The surface covered by the binder ran from a strand of the target, across a short loop, to a helix with both acidic and nonpolar side chains. The target was the lasso peptide biosynthesis PqqD family chaperone from Actinomycetes, or possibly one domain of it, and the binder was a nanobody. All structures and binding effects described here were computed, and none was measured.

Target sequence: MTVRLPEHVTLVPVPGSEEGDRPAAVLLDGRTGDYWQLNATAHLVLSALLDGASSGEAARALVDAHPEAAGRAQADVDEIVAGLTTAGLIE

Starting nanobody sequence: EVQLQASGGGLVQPGGSLRLSCAASGIIFSTYDVSWYRQAPGKQREVVATIRITGRTEYQDSVEGRFTISRDMAKNTVYLQMNSLKPEDTAVYFCNAGHEHLQNADYWGQGTQVTVSS

Predicted complex (target, then binder):
């Protein structure tokens, strides 16, 4: 299944976000005016999925970037995908 | 309008049990991570238990084995069953609906007081 953003949703990466207080990216819902702040994990996972990665490939990318996440990486991916889907931010 | 209604607090002796409820209107709890937080006087609010959007549960170390978070999707309600209560569990308990990795405005319930004393 290919993940993509709906036409009304825009992903905006946030430069210099490696400091812990800033989001890594923002998703803007142009229909509602709502926005969602993505932490580094969610941004990495979403970016991988938008590039065509499977859920398992996104989890491996997360472990590669953050080896300490190995025990929870697939659960994080599943929760991120569920959250994005139910908020109408991916299709 | 989104409302979270927390209830079920009270005064209980050490070793006793209480069941907190958080009922929601305006959102569907199964599409959120739902957490119970607590705040004792003079202390920072801390997360106690979470049920993730996928159903996976997580607990603070000090309550694991004593507290159980669960949800009833038909009633749009999340529960915290608190067993073997200790004086250290005394706090105002709050429910929260949000997402760990993607944040919008969180929803908070009003607190319910739990007091554990002999």
């Amino acid at each position: 299944m290919t993940v993509r953003l709906p036409e009304h949703v825009t992903l905006v990466p946030v430069p210099g976000s490696e400091e812990g207080d800033r989001p890594a990216a923002v998703l803007l819902d142009g229909r509602t005016g709502d926005y969602w702040q993505l932490n580094a994990t969610a941004h990495l996972v979403l970016s991988a999925l938008l590039d065509g990665a499977s859920s398992g490939e996104a989890a491996r990318a997360l472990v590669d970037a953050h080896p300490e996440a190995a025990g929870r990486a697939q659960a994080d991916v599943d929760e991120i995908v569920a959250g994005l889907t139910t908020a109408g931010l991916i299709e | 309008e989104v409302q979270l209604q927390a209830s079920g607090g009270g005064l209980v002796q050490p070793g006793g049990s209480l069941r907190l409820s958080c009922a929601a209107s305006g959102i569907i709890f199964s599409t959120y991570d739902v957490s119970w937080y607590r705040q004792a006087p003079g202390k920072q609010r801390e997360v106690v238990a979470t049920i993730r959007i996928t159903g996976r549960t997580e607990y603070q170390d000090s309550v694991e084995g004593r507290f159980t978070i669960s949800r009833d999707m038909a009633k749009n309600t999340v529960y915290l069953q608190m067993n073997s209560l200790k004086p250290e569990d005394t706090a105002v308990y709050f429910c929260n609906a949000g997402h760990e990795h993607l944040q919008n405005a969180d929803y908070w319930g009003q607190g319910t007081q739990v007091t554990v004393s002999s």

Residues are numbered sequentially along each chain, not by an antibody scheme. In the starting model, the binder's CDR3 loop lay along the target strand from Tyr35 to Leu38 and the loop residue Asn39. CDR2 met the target helix around Glu79, and CDR1 touched it further along at Thr86. Each trial edited the best design so far, called the baseline, and was compared with it.

Trial 1 changed histidine 101 to leucine in CDR3, an edit predicted to diminish binding greatly. The histidine had paired its backbone with the target's Asn39, formed hydrogen bonds with Asn39 and Asp76, and rested against Thr41 and Ile80. The variant could not be placed on the target with confidence. A leucine side chain cannot form hydrogen bonds, so it probably suited this partly polar site poorly.

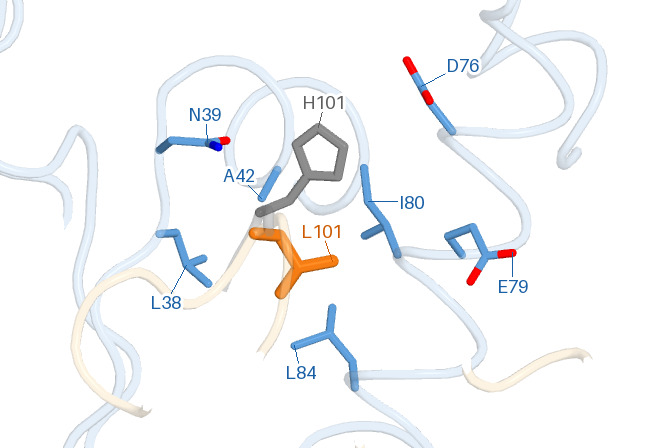
Histidine 101 to leucine near target Asn39, Asp76 and Ile80, with the old side chain gray, the new one orange and target residues blue. Throughout, dashed lines are the polar contacts of just the one model drawn; the text goes by what most predictions agree on, which may be fewer bonds.

In trial 2, asparagine 104 to leucine, also in CDR3, was expected to hurt. The asparagine had lain against the target's Trp36 and hydrogen-bonded to the backbone of Tyr35. Leucine kept only the Trp36 contact. A wholly nonpolar side chain may have been a poor neighbor for the polar backbone along this strand.

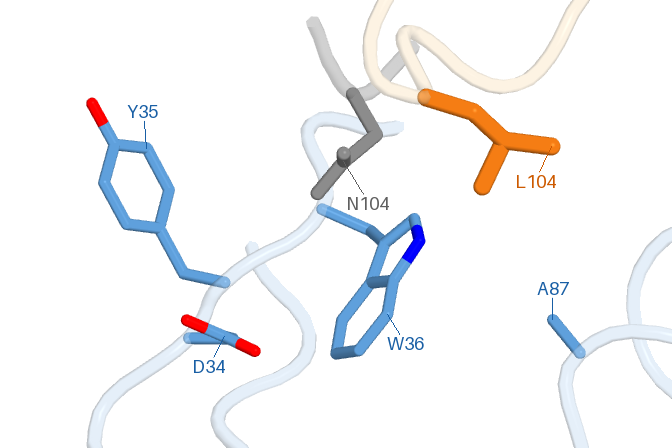
Asparagine 104 to leucine beside target Tyr35 and Trp36.

Trial 3 combined two CDR3 edits, glutamate 100 to tyrosine and glutamine 103 to serine, and underperformed in silico. Tyrosine removed a negative charge near the target's Glu79 and made a backbone hydrogen bond to Asn39, while serine preserved the backbone pairing with Gln37. The binder's His101 shifted its packing from Asn39 to Asp76. These contacts did not explain the decline, and neither edit could be blamed separately.

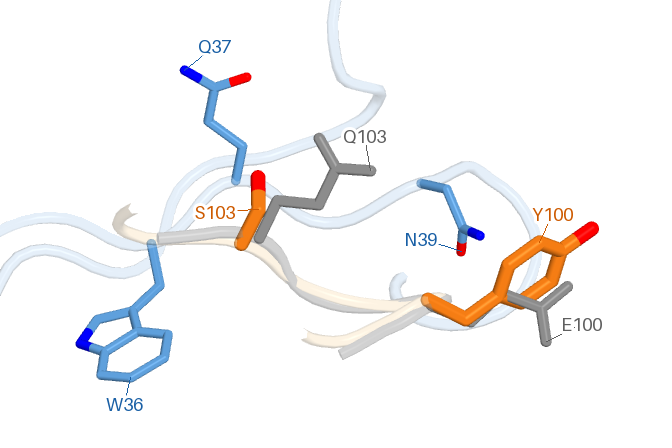
Glutamate 100 to tyrosine and glutamine 103 to serine, with target Trp36, Gln37 and Asn39.

Trial 4 moved to CDR2 with arginine 52 to lysine and isoleucine 53 to aspartate, which together were predicted to be very harmful. Both original residues had leaned on the target's Glu79, and the isoleucine also covered Ala82. No reliable binding arrangement emerged for the variant. Aspartate may have been repelled by Glu79 while giving up nonpolar contact, although the pair left individual effects unresolved.

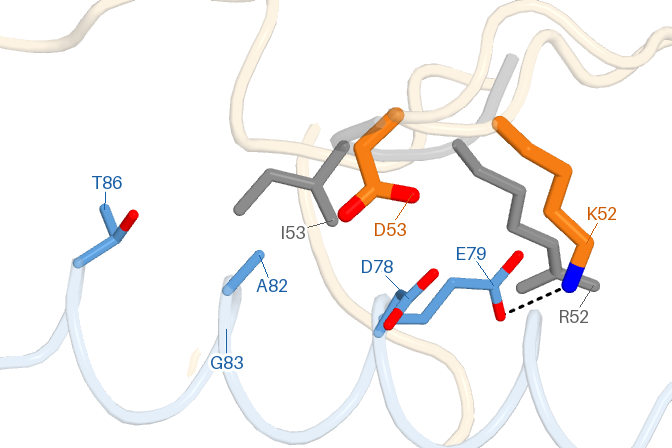
Arginine 52 to lysine and isoleucine 53 to aspartate near target Asp78, Glu79 and Ala82.

Threonine 54 to serine, the CDR2 edit of trial 5, was expected to hurt badly. The threonine had sat against the target's Asp78 and Glu79 and hydrogen-bonded to the latter. With serine, the modelled complex became uncertain. Serine retains the hydroxyl but lacks the methyl group, so the branched shape of threonine probably mattered for filling space or orienting the side chain.

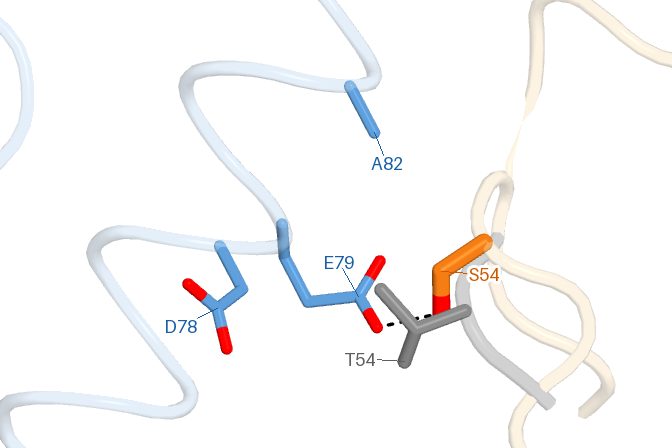
Threonine 54 to serine beside target Asp78, Glu79 and Ala82.

Trial 6 changed arginine 52 to serine and arginine 56 to tyrosine in CDR2, and predicted binding diminished sharply. Arg52 had touched the target's Glu79, while Arg56 had formed a salt bridge with it and rested on Ala75. The variant found no dependable position. Removing both positive charges from an acidic patch was a plausible cause, but their shares could not be separated.

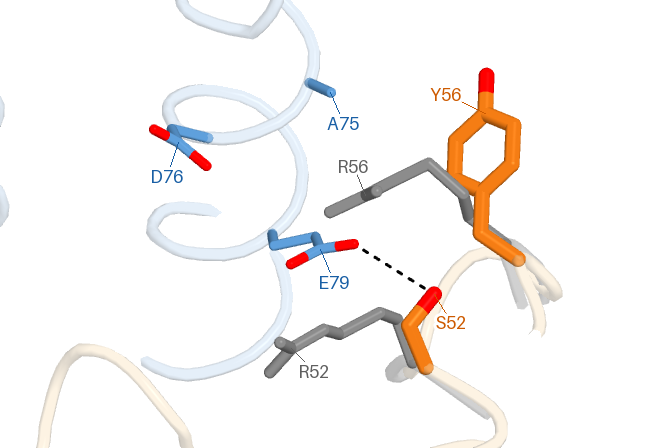
Arginine 52 to serine and arginine 56 to tyrosine, with target Ala75, Asp76 and Glu79.

In trial 7, leucine 102 to isoleucine joined asparagine 104 to leucine in CDR3, and the pair underperformed in silico. Isoleucine kept the nonpolar contacts with the target's Trp36, Gly83 and Leu84 and added Leu38 and Ile80. The binder's His99 gained a hydrogen bond to the backbone of target Glu79, and its Glu100 no longer lay close to that charge. Leu104 again lacked the bond to Tyr35. Since that edit had been unfavorable alone, it may have accounted for the result, leaving the merit of isoleucine unknown.

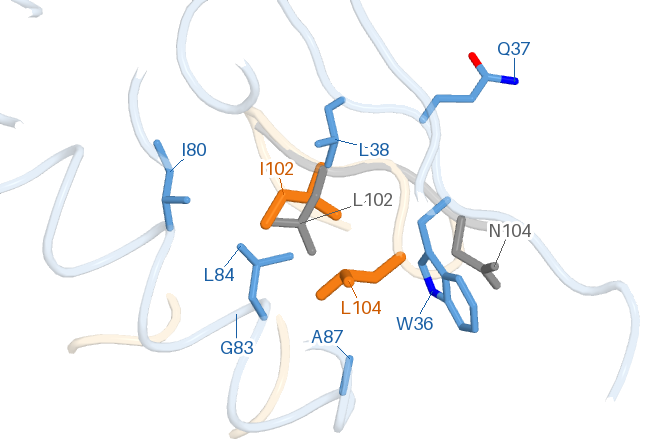
Leucine 102 to isoleucine and asparagine 104 to leucine, with target Trp36, Leu38, Ile80 and Leu84.

Trial 8 paired arginine 52 to lysine with threonine 54 to asparagine and was predicted to be severely harmful. The original CDR2 contacts with the target's Asp78 and Glu79 gave way to a complex too uncertain to interpret. Like serine, asparagine is polar but lacks threonine's branching next to the backbone. The result was thus consistent with a shape requirement at position 54, without isolating it.

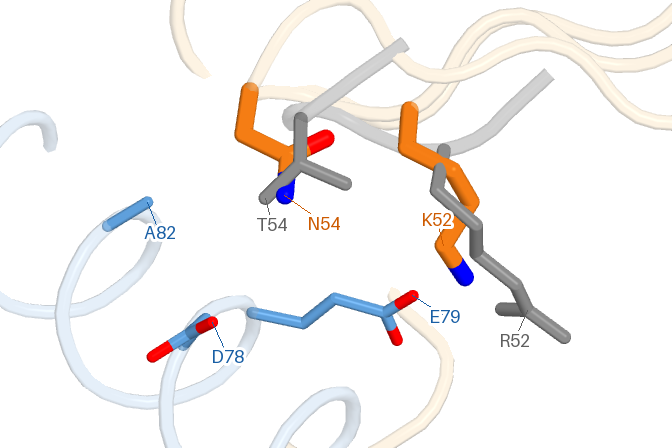
Arginine 52 to lysine and threonine 54 to asparagine near target Asp78, Glu79 and Ala82.

Trial 9 changed threonine 31 to aspartate in CDR1 and was predicted to boost binding. Threonine had packed against the target's Thr86, whereas aspartate only grazed it, so direct contacts offered no explanation. A charged group may simply have been comfortable at this edge of the interface. The edit entered the baseline.

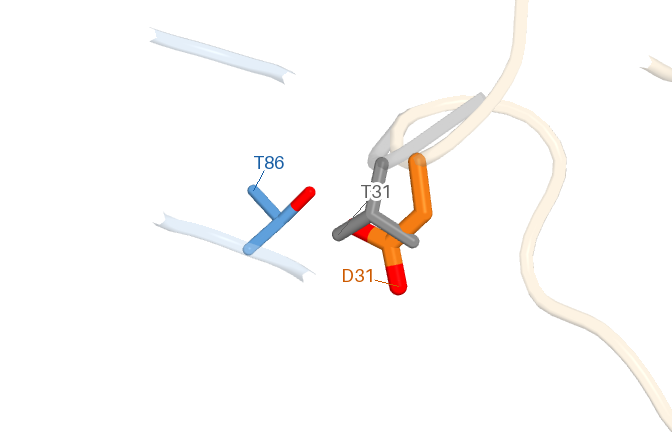
Threonine 31 to aspartate beside target Thr86.

Arginine 52 to lysine, made alone in trial 10, outperformed the new baseline in silico and was kept. Lysine preserved the packing on the target's Glu79 and added a salt bridge to it, although it also approached the like-charged Arg72. Its compact charged tip may have reached the glutamate more readily. This cast suspicion on the partner edits in trials 4 and 8, though those designs had also lacked Asp31.

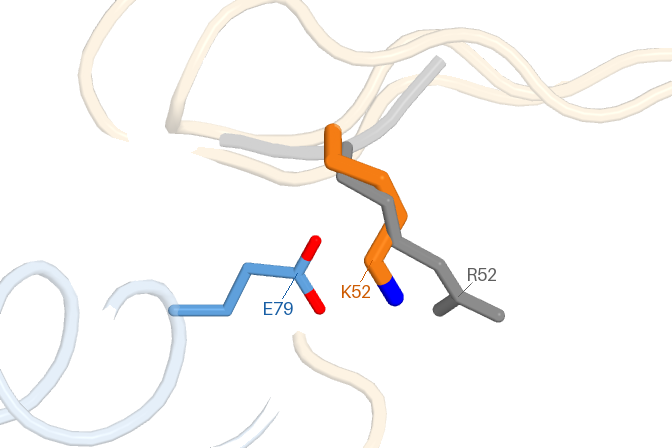
Arginine 52 to lysine beside target Glu79.

In trial 11, isoleucine 53 to phenylalanine in CDR2 was expected to hurt substantially. Isoleucine had fitted against the target's Glu79 and Ala82, but the variant had no trustworthy placement. The rigid ring was perhaps too bulky for this spot on the helix. Being nonpolar was evidently not enough.

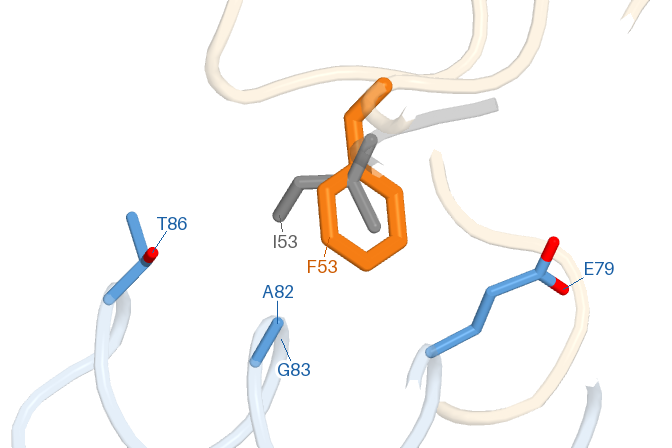
Isoleucine 53 to phenylalanine near target Glu79, Ala82, Gly83 and Thr86.

Trial 12 revisited CDR1 with aspartate 31 to serine, which was predicted to be harmful. In the current baseline the aspartate rested on the target's Thr86, which serine scarcely reached, and the binder's Lys52 also lost its salt bridge with Glu79. Aspartate had now been preferred to both threonine and serine, suggesting that its charge mattered, perhaps indirectly.

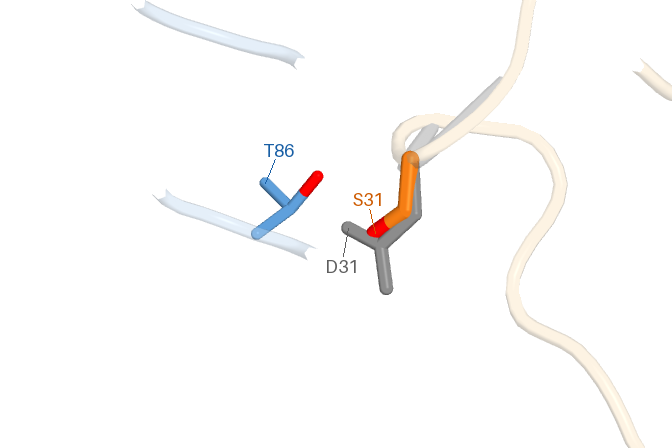
Aspartate 31 to serine beside target Thr86.

Trial 13 made two CDR3 edits, histidine 99 to asparagine and alanine 105 to lysine, and these were expected to help. Neither original residue had a steady target contact. Asn99 only brushed the target's Gly83, and Lys105 made no lasting contact. Between them, the binder's Glu100 gained a backbone hydrogen bond to target Asn39, while His101 lost its hydrogen bond to Asp76. A small adjustment of the loop may have been responsible, but neither edit could take the credit alone. Both were carried forward.

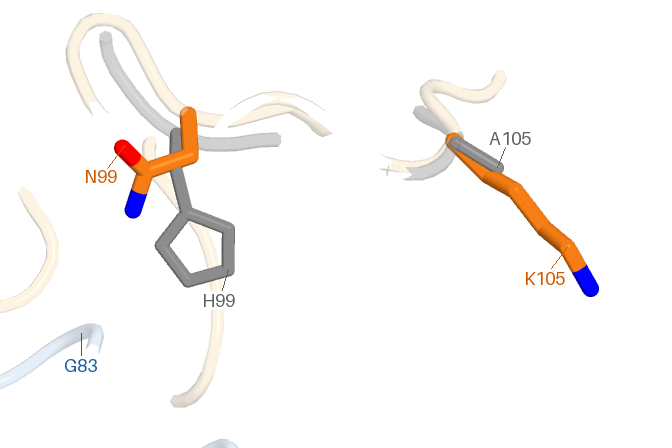
Histidine 99 to asparagine and alanine 105 to lysine, with target Gly83.

Lysine 52 to serine in CDR2 underperformed in silico in trial 14. In this baseline, lysine lay against the target's Glu79 and near Arg72, without a salt bridge. Serine kept the Glu79 contact, avoided Arg72 and hydrogen-bonded to Glu79, as did the binder's Thr54. The added bonds did not account for the decline, which suggested that a long, positive side chain was worth more near this acidic helix.

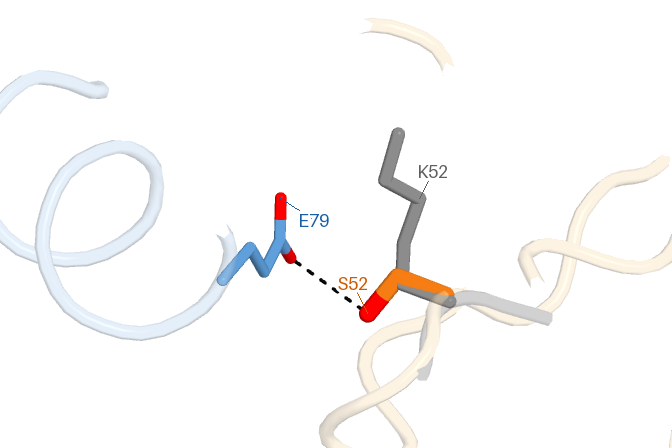
Lysine 52 to serine beside target Glu79.

Trial 15 changed asparagine 104 to histidine in CDR3 and was predicted to be harmless, with no clear gain, so asparagine stayed. Histidine maintained the contact with the target's Trp36 but lost the hydrogen bond to Tyr35, and the binder's Lys52 was no longer near Arg72. Leucine had lost the same bond and fared worse, so polarity here may have mattered more than that particular bond.

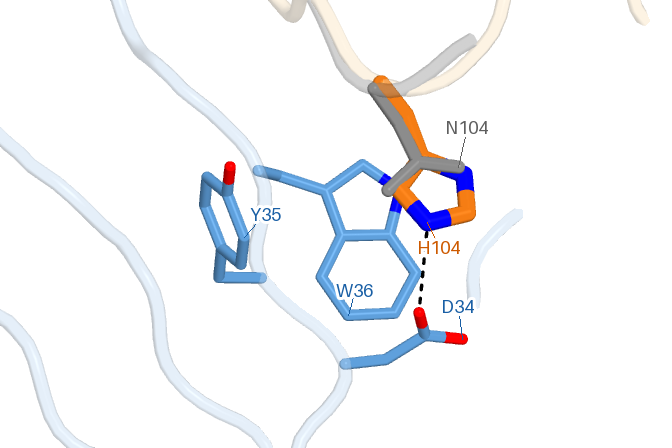
Asparagine 104 to histidine near target Asp34, Tyr35 and Trp36.

In trial 16, histidine 101 to tyrosine in CDR3 was predicted to diminish binding markedly. Tyrosine kept the backbone pairing with the target's Asn39 and hydrogen-bonded to Asp76 and Glu79, but gave up histidine's other contacts with Asn39. The binder's Ile53 lost touch with Glu79, Leu102 with Leu38, and Lys52 drew away from Arg72. The larger ring probably disturbed the surrounding fit. Taken with leucine, this suggested a site selective for both size and polarity.

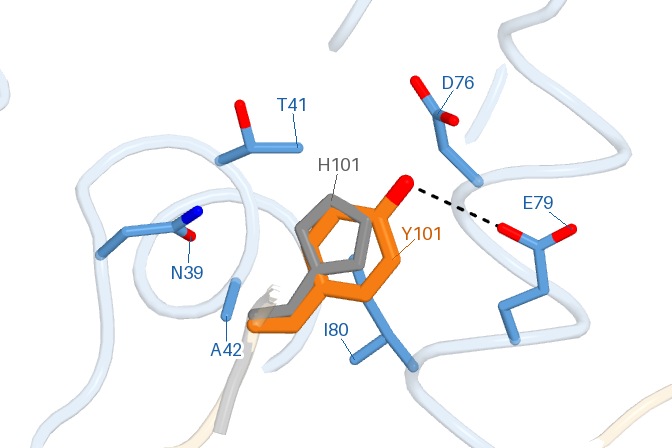
Histidine 101 to tyrosine among target Asn39, Thr41, Asp76, Glu79 and Ile80.

Trial 17 changed glutamine 103 to phenylalanine and asparagine 104 to tryptophan in CDR3, a combination expected to hurt greatly. The original residues had bonded to the backbone of the target's Gln37 and Tyr35, with Asn104 also against Trp36. No convincing complex was obtained. Adjacent bulky rings may have crowded the strand, though either edit could have dominated.

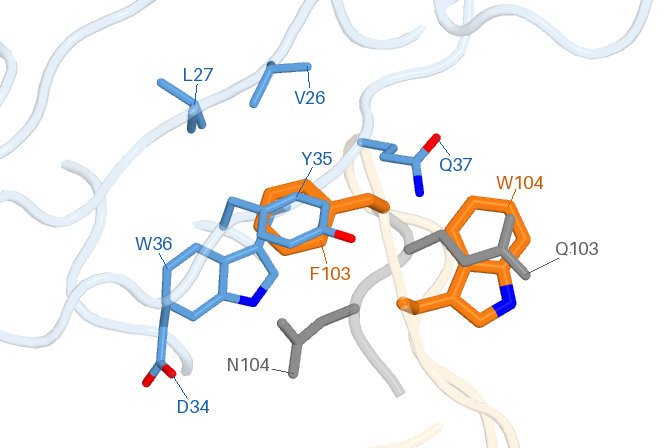
Glutamine 103 to phenylalanine and asparagine 104 to tryptophan, laid onto the earlier design's pose beside target Tyr35, Trp36 and Gln37.

The best design overall came from trial 13. It carried threonine 31 to aspartate, arginine 52 to lysine, histidine 99 to asparagine and alanine 105 to lysine. It far outperformed the starting nanobody in silico, and its interface was modelled with confidence.

Final nanobody sequence: EVQLQASGGGLVQPGGSLRLSCAASGIIFSDYDVSWYRQAPGKQREVVATIKITGRTEYQDSVEGRFTISRDMAKNTVYLQMNSLKPEDTAVYFCNAGNEHLQNKDYWGQGTQVTVSS

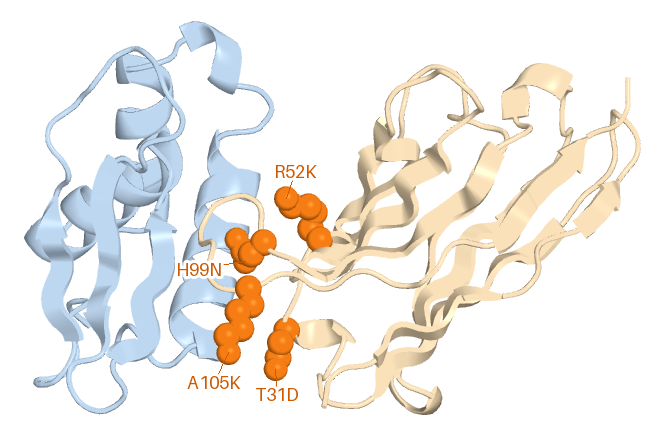
The whole final complex, with the target pale blue, the binder pale orange and the side chains that differ from the start as orange spheres.

For this target, the predictions favored a CDR3 whose backbone paired with the target's Asn39 and Gln37 through binder positions 101 and 103. Histidine was preferred at 101, and a modest polar side chain, asparagine or histidine, at 104. The binder's Leu102 supplied nonpolar contact with Trp36, Leu38, Gly83, Leu84 and Leu89. Asn99 and Lys105 were favored as a pair despite little direct contact.

Along the helix, the predictions favored positive charge near the target's Glu79, with lysine at binder position 52 and the salt-bridging Arg56 retained, while the binder's Glu58 paired with target Arg72. They also favored the compact, branched Ile53 and Thr54, and aspartate at 31. They argued against leucine at 101 or 104, larger rings at 53 or 101, serine at 31, 52 or 54, and paired aromatics at 103 and 104. Extra hydrogen bonds alone were no assurance of better predicted binding; side chains apparently had to suit this surface in size and charge as well.